# A minibinder for a Rubinisphaera carboxypeptidase regulatory-like domain-containing protein

Target sequence: MACLATLLIAGCGSGDSGPDRYSVSGTVSRDGQPMSAGTIEFHSTTNVAGNAMAQIVDGKFSISSDMGPTAGSYQVRISSVTPQIAPSDPNEAMEAANEPPPKEEIAARFNSETELTAEVGPDKDNSFDFQVESSP

Starting binder: GIVALRPYKPGKIIIFFLNYPDDGDDDKEKRKSIRKSYKKSAKNLEKYLKKNGYSEKEIEDILSEFNIAVLEYMQQLEQQ

The structures and outcomes described here are computed predictions, plausible but untested by experiment.

## Round 1: R35W and L71F

Mutations R35W in the binder's first helix and L71F in its second are predicted to diminish binding. Neither the variant nor the starting design can be placed reliably on the target, so contacts offer no explanation. The starting design remains the incumbent.

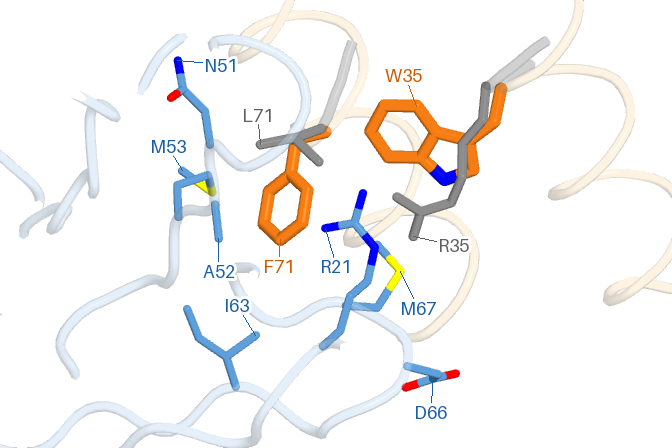
R35W and L71F near target R21, M53, D66 and M67, with old side chains in gray, new ones in orange and target residues in blue. The close-ups each come from a single predicted structure, whose polar contacts are dashed; a bond that most other predictions lack is treated as absent in the text.

## Round 2: V3D and R6H

With V3D and R6H in the binder's first strand, predicted binding diminishes. The strand becomes more negative, but its position on the target stays uncertain, and the pair is dropped.

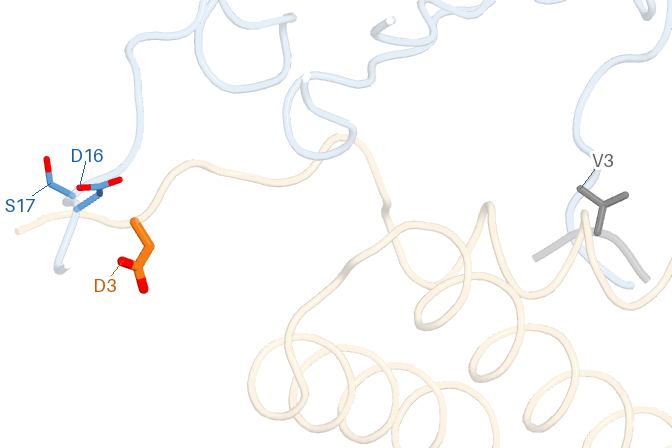
V3D near target D16 and S17, with the old binder superimposed on the new pose.

## Round 3: L71F and M74L

Pairing L71F with M74L in the second helix is predicted to diminish binding. Each exchanges one hydrophobic side chain for another, and no dependable binding mode emerges. The incumbent stands.

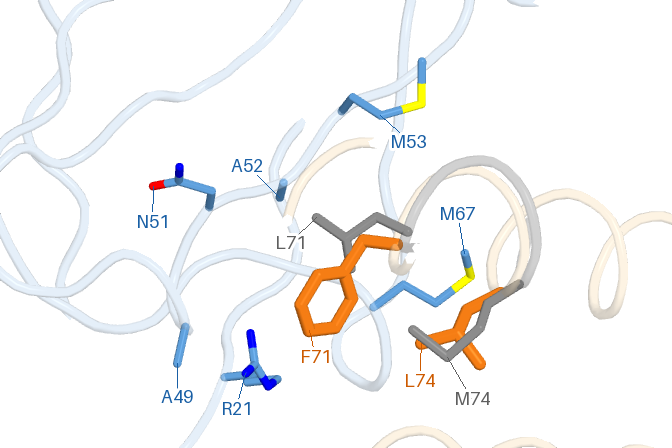
L71F and M74L beside target R21, N51, M53 and M67.

## Round 4: F17M, I68Q and Q79G

F17M in the second strand joins I68Q and Q79G in the second helix, and the set is expected to diminish binding. Glycine generally destabilizes helices, but with the complex unresolved the cause is unknown. None is kept.

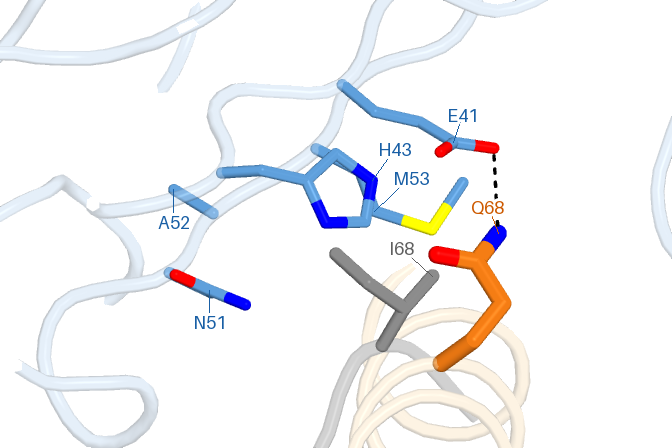
I68Q among target E41, H43, N51 and M53.

## Round 5: I13V and L71E

For I13V in the second strand and L71E in the second helix, the prediction is diminished binding. Both reduce hydrophobic surface, although there are no trustworthy contacts to connect this to the result. Both are discarded.

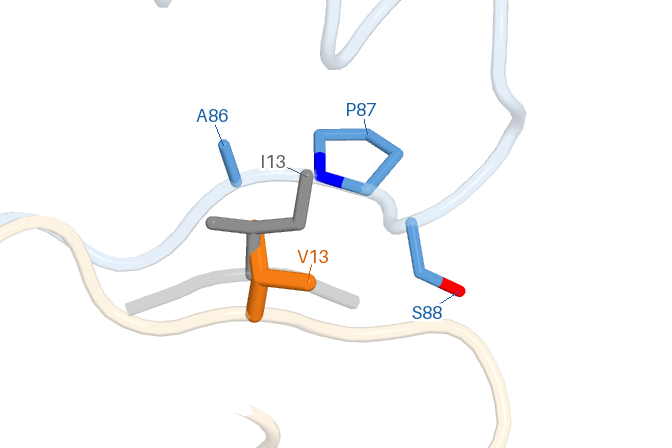
I13V near target A86, P87 and S88, with the old binder overlaid on the new pose.

## Round 6: Y8M, N67L and L71M

Y8M in the first strand, with N67L and L71M in the second helix, is predicted to diminish binding. The binder's placement is again too doubtful to interpret, and the starting design stays.

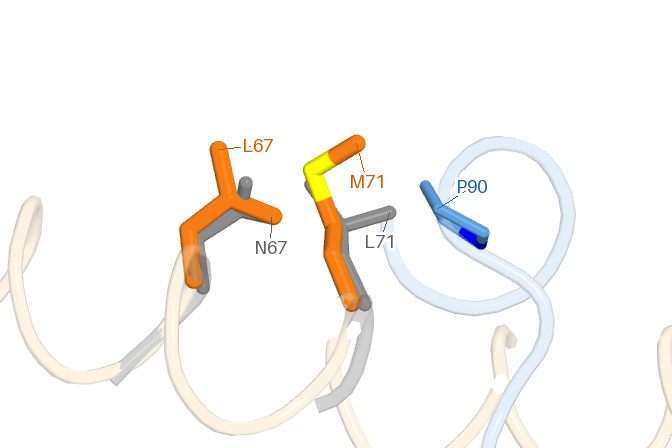
N67L and L71M with target P90, the old binder superimposed on the new pose.

## Round 7: E60Y and L71Q

E60Y and L71Q, both in the second helix, are predicted to boost binding greatly. The binder now adopts a well-defined pose. Its Y60 lies along the target loop from S44 to V48 and hydrogen-bonds to the backbone of S44, T46 and N47. Tyrosine plausibly suits this loop because it offers a broad ring together with a hydroxyl for exposed peptide groups.

Binder Q71 only grazes the target around N51, M53 and M67. The contacts point toward Y60, but the mutations arrive together and share the credit. This variant becomes the incumbent.

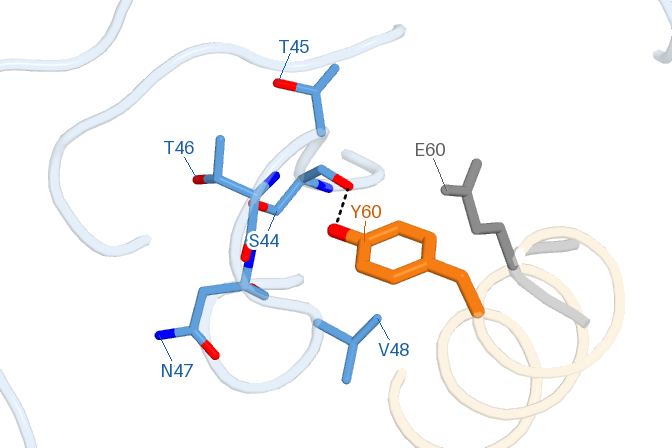
E60Y beside target S44, T45, T46, N47 and V48.

## Round 8: F17Y and Q75S

F17Y in the second strand and Q75S in the second helix leave predicted binding essentially unchanged. Binder Y17 keeps the contact with target P90 and adds L8, while the short S75 gives up glutamine's hydrogen bond to the backbone of target M53. Gain and loss may cancel, or both may be minor. Neither mutation is retained.

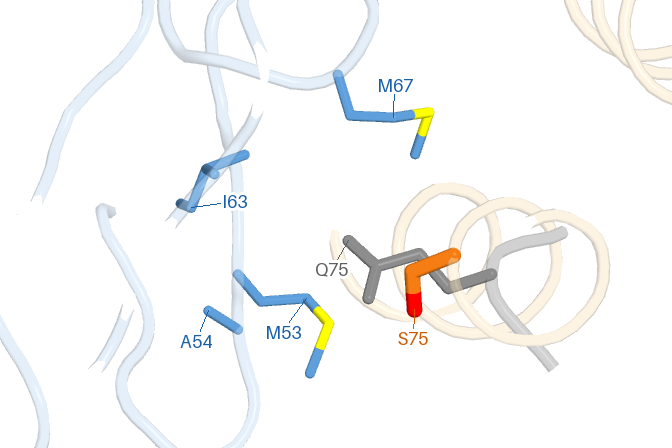
Q75S near target M53, A54, I63 and M67.

## Round 9: P10K, I14L and E72F

Together, P10K in a loop, I14L in the second strand and E72F in the second helix are predicted to boost binding. Binder F72 keeps glutamate's contacts with target M53 and P83 and also reaches I85, a nonpolar patch that probably prefers a ring to a carboxylate.

Binder V3 and L5 also gain backbone hydrogen bonds to the backbone of target A86 and Q84, respectively. Binder positions 10 and 14 make no lasting contact, though they could act through the fold. All three mutations enter the incumbent.

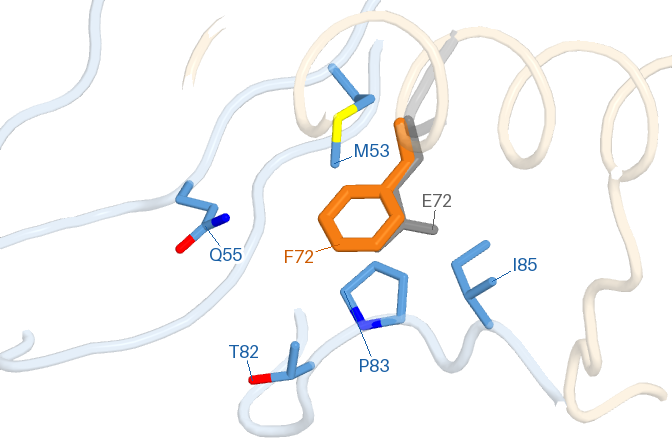
E72F among target M53, Q55, P83 and I85.

## Round 10: I13V, Y60K and E65K

Combining I13V in the second strand with Y60K and E65K in the second helix sharply diminishes predicted binding. Binder K60 loses tyrosine's entire hold on the target loop. K65 forfeits the salt bridge to target R77, which pairs with binder D61 instead, and binder S64 loses its hydrogen bonds to target N51. Position 13 is marginal before and after, so the lysines are the likelier cause. The incumbent stands.

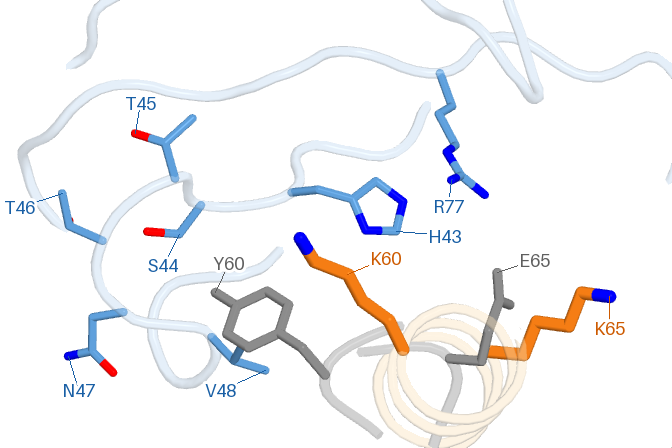
Y60K and E65K with target H43 to V48 and R77.

## Round 11: N67R and Q76N

N67R and Q76N in the second helix make no appreciable difference to predicted binding. Binder R67 spreads over target V48, A49 and N51, but surrenders a hydrogen bond to the V48 backbone and brings its positive charge near target R21. These effects may offset each other. Binder position 76 loses only a faint contact with target Q55. The pair is not carried forward.

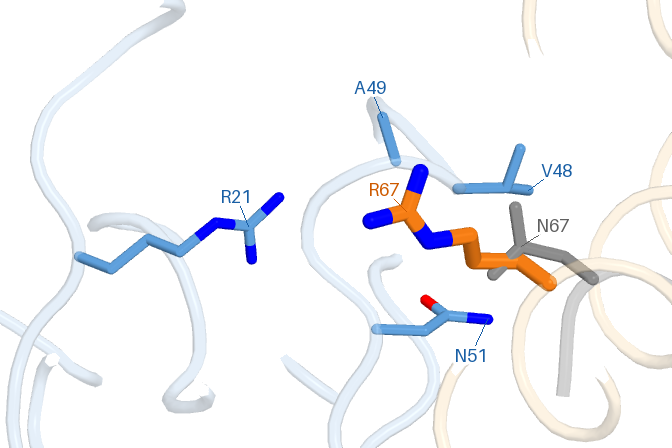
N67R near target R21, V48, A49 and N51.

## Round 12: L5F and I68F

L5F in the first strand and I68F in the second helix are predicted to diminish binding severely. Binder L5 rests against target A86, A96 and A97, whereas F5 merely brushes the target and loses the backbone bond to Q84. Binder F68 keeps isoleucine's neighbors, but the pose moves and the salt bridge from binder R6 to target E41 breaks.

Target A86 now pairs with binder A4 in place of V3. This slippage suggests that one or both rings are too bulky for the original arrangement. Neither is kept.

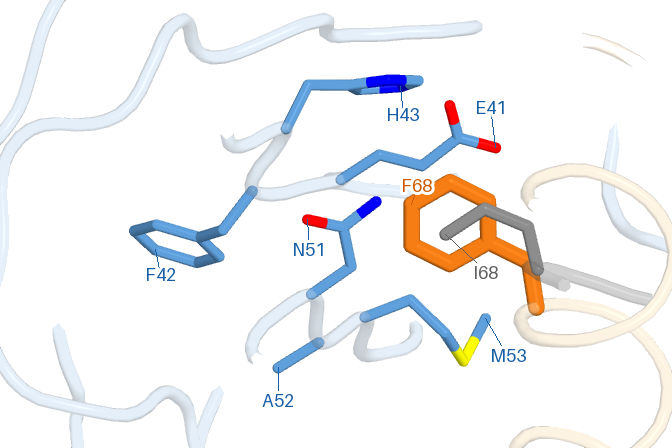
I68F among target E41, H43, N51, A52 and M53.

## Round 13: Y60K and Q71L

With Y60K and the reversion Q71L in the second helix, predicted binding diminishes steeply. Binder K60 hydrogen-bonds to the backbone of target T45 but reproduces none of the ring's packing. Binder L71 settles against target N51 and A52, apparently without making up the loss. The incumbent is unchanged.

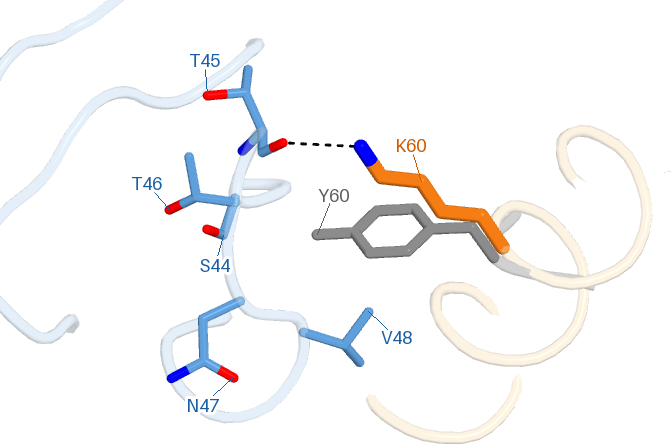
Y60K beside the target stretch from S44 to V48.

## Round 14: I13T and S41D

I13T in the second strand and S41D in the first helix are predicted to boost binding. Binder T13 sits against target A97, which isoleucine only skims, while position 41 has no steady contact in either form.

Elsewhere, binder Y60 adds a hydrogen bond to the backbone of target T45, and binder S64 and N67 close on target V48, although binder Y73 leaves target I85. The benefit may therefore be partly indirect and cannot be assigned to either mutation alone. Both join the incumbent.

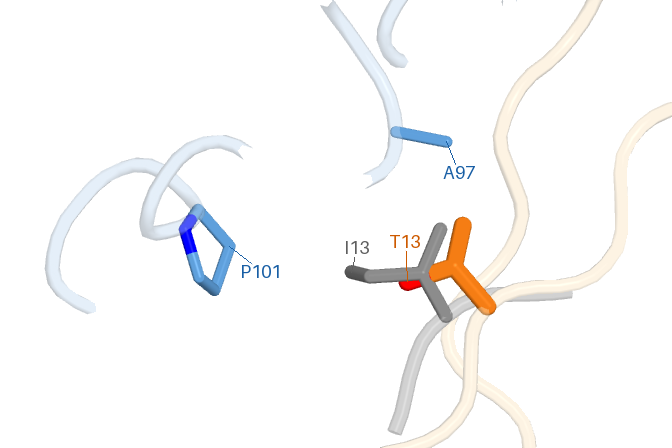
I13T near target A97 and P101.

## Round 15: R35S and S64D

R35S in the first helix and S64D in the second are expected to diminish binding greatly. Binder S35 loses arginine's hydrogen bond to the backbone of target D66, though it also removes a positive charge near target R21. Binder D64 keeps side-chain hydrogen bonds to target H43 and N51 but loses its backbone bond to N51. Confining a carboxylate in serine's place may carry a further cost. Both mutations are dropped.

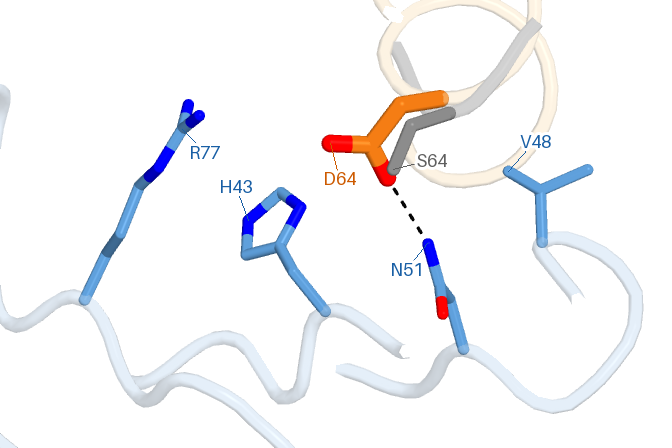
S64D among target H43, V48, N51 and R77.

## Round 16: Y60F and E65T

For Y60F and E65T in the second helix, the prediction is strongly diminished binding. Binder F60 still touches target T45 and V48 but, lacking the hydroxyl, makes no hydrogen bonds to the loop. Binder T65 cannot form the salt bridge to target R77. The binder moves, and its first strand loses the backbone pairing with target Q84 and A86. Either mutation could be responsible, and the incumbent remains.

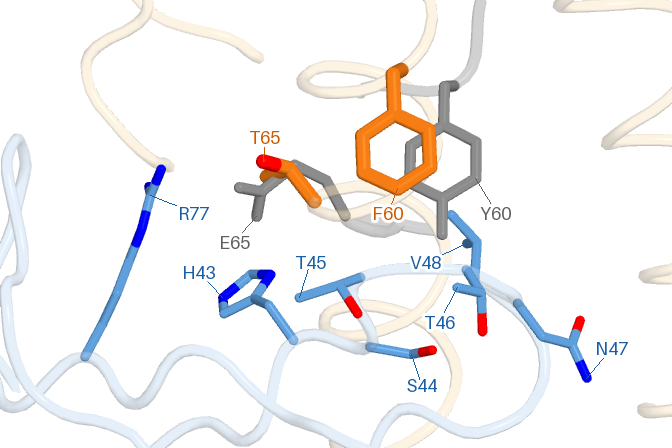
Y60F and E65T with target S44 to V48 and R77.

## Round 17: K36F and L63F

K36F in the first helix and L63F in the second diminish predicted binding by a wide margin. Binder position 36 loses only a fleeting contact with target D16, while position 63 exchanges target V48 for L8. The pose changes, breaking the salt bridge from binder R31 to target D66. A ring may fit poorly beside V48, and the variant is set aside.

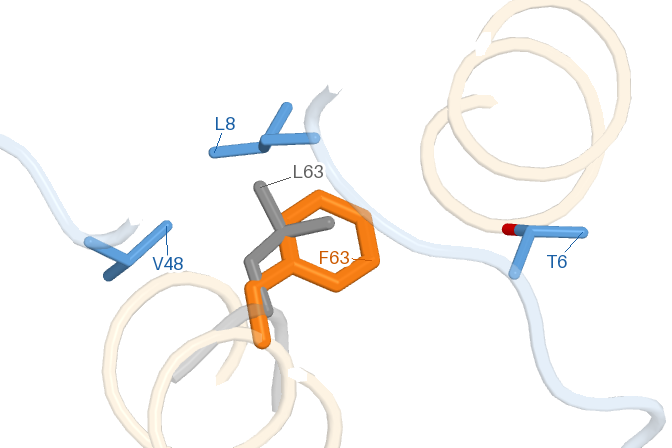
L63F with target T6, L8 and V48.

## Round 18: R6K and I15V

R6K in the first strand and I15V in the second are predicted to diminish binding. Binder K6 preserves the salt bridge to target E41 and adds contact with P83. Binder V15, however, loses target M94 and scarcely reaches A97, making the shortened hydrophobic side chain the likelier cause. Neither is retained.

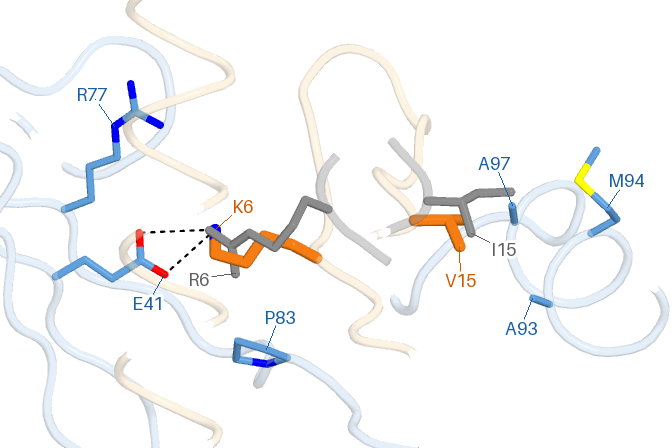
R6K and I15V with target E41, R77, P83, M94 and A97.

## The resulting design

The best design carries P10K, I13T, I14L, S41D, E60Y, L71Q and E72F. It has a confidently modelled interface and is predicted to bind far better than the starting design.

Final binder: GIVALRPYKKGKTLIFFLNYPDDGDDDKEKRKSIRKSYKKDAKNLEKYLKKNGYSEKEIYDILSEFNIAVQFYMQQLEQQ

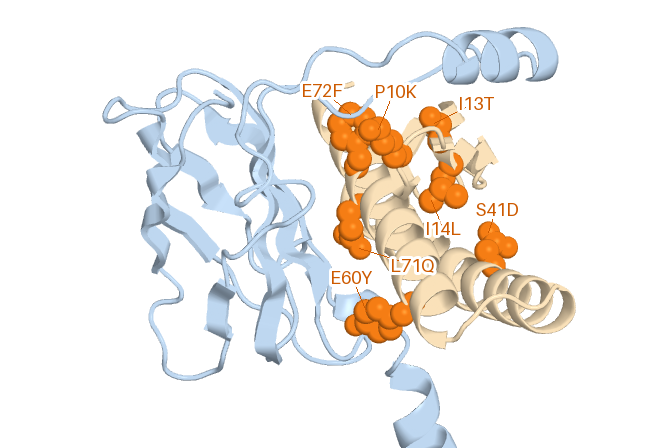
The whole final complex, with the target in pale blue, the binder in pale orange and side chains that differ from the start as orange spheres.

## What the target wants from a binder

The predictions favor tyrosine at binder position 60, with its ring and hydroxyl engaging the target's S44 to V48 loop. Every variant with lysine or phenylalanine there fares far worse, although each carries other mutations too. Along the same helix, the favored design has leucine at 63 against target V48, a small neutral serine at 64 bonding to target H43 and N51, and glutamate at 65 opposite target R77. Isoleucine at 68 and phenylalanine at 72 cover target M53, with the ring extending to P83 and I85.

On the strands, the predictions favor aliphatic residues at binder positions 3 and 5, whose backbones pair with target A86 and Q84, and a positive charge at 6 for target E41. Binder T13, I15 and F17 meet the target helix from P90 to A97. From the first helix, binder R31 and R35 engage target D66.

The changes to avoid, all inferred from combined mutations, are aromatic bulk at binder positions 5, 63 and 68, a charge at 64, loss of the acid at 65, and shorter side chains at 15 and 35. Positions 17, 67, 75 and 76 appear more tolerant.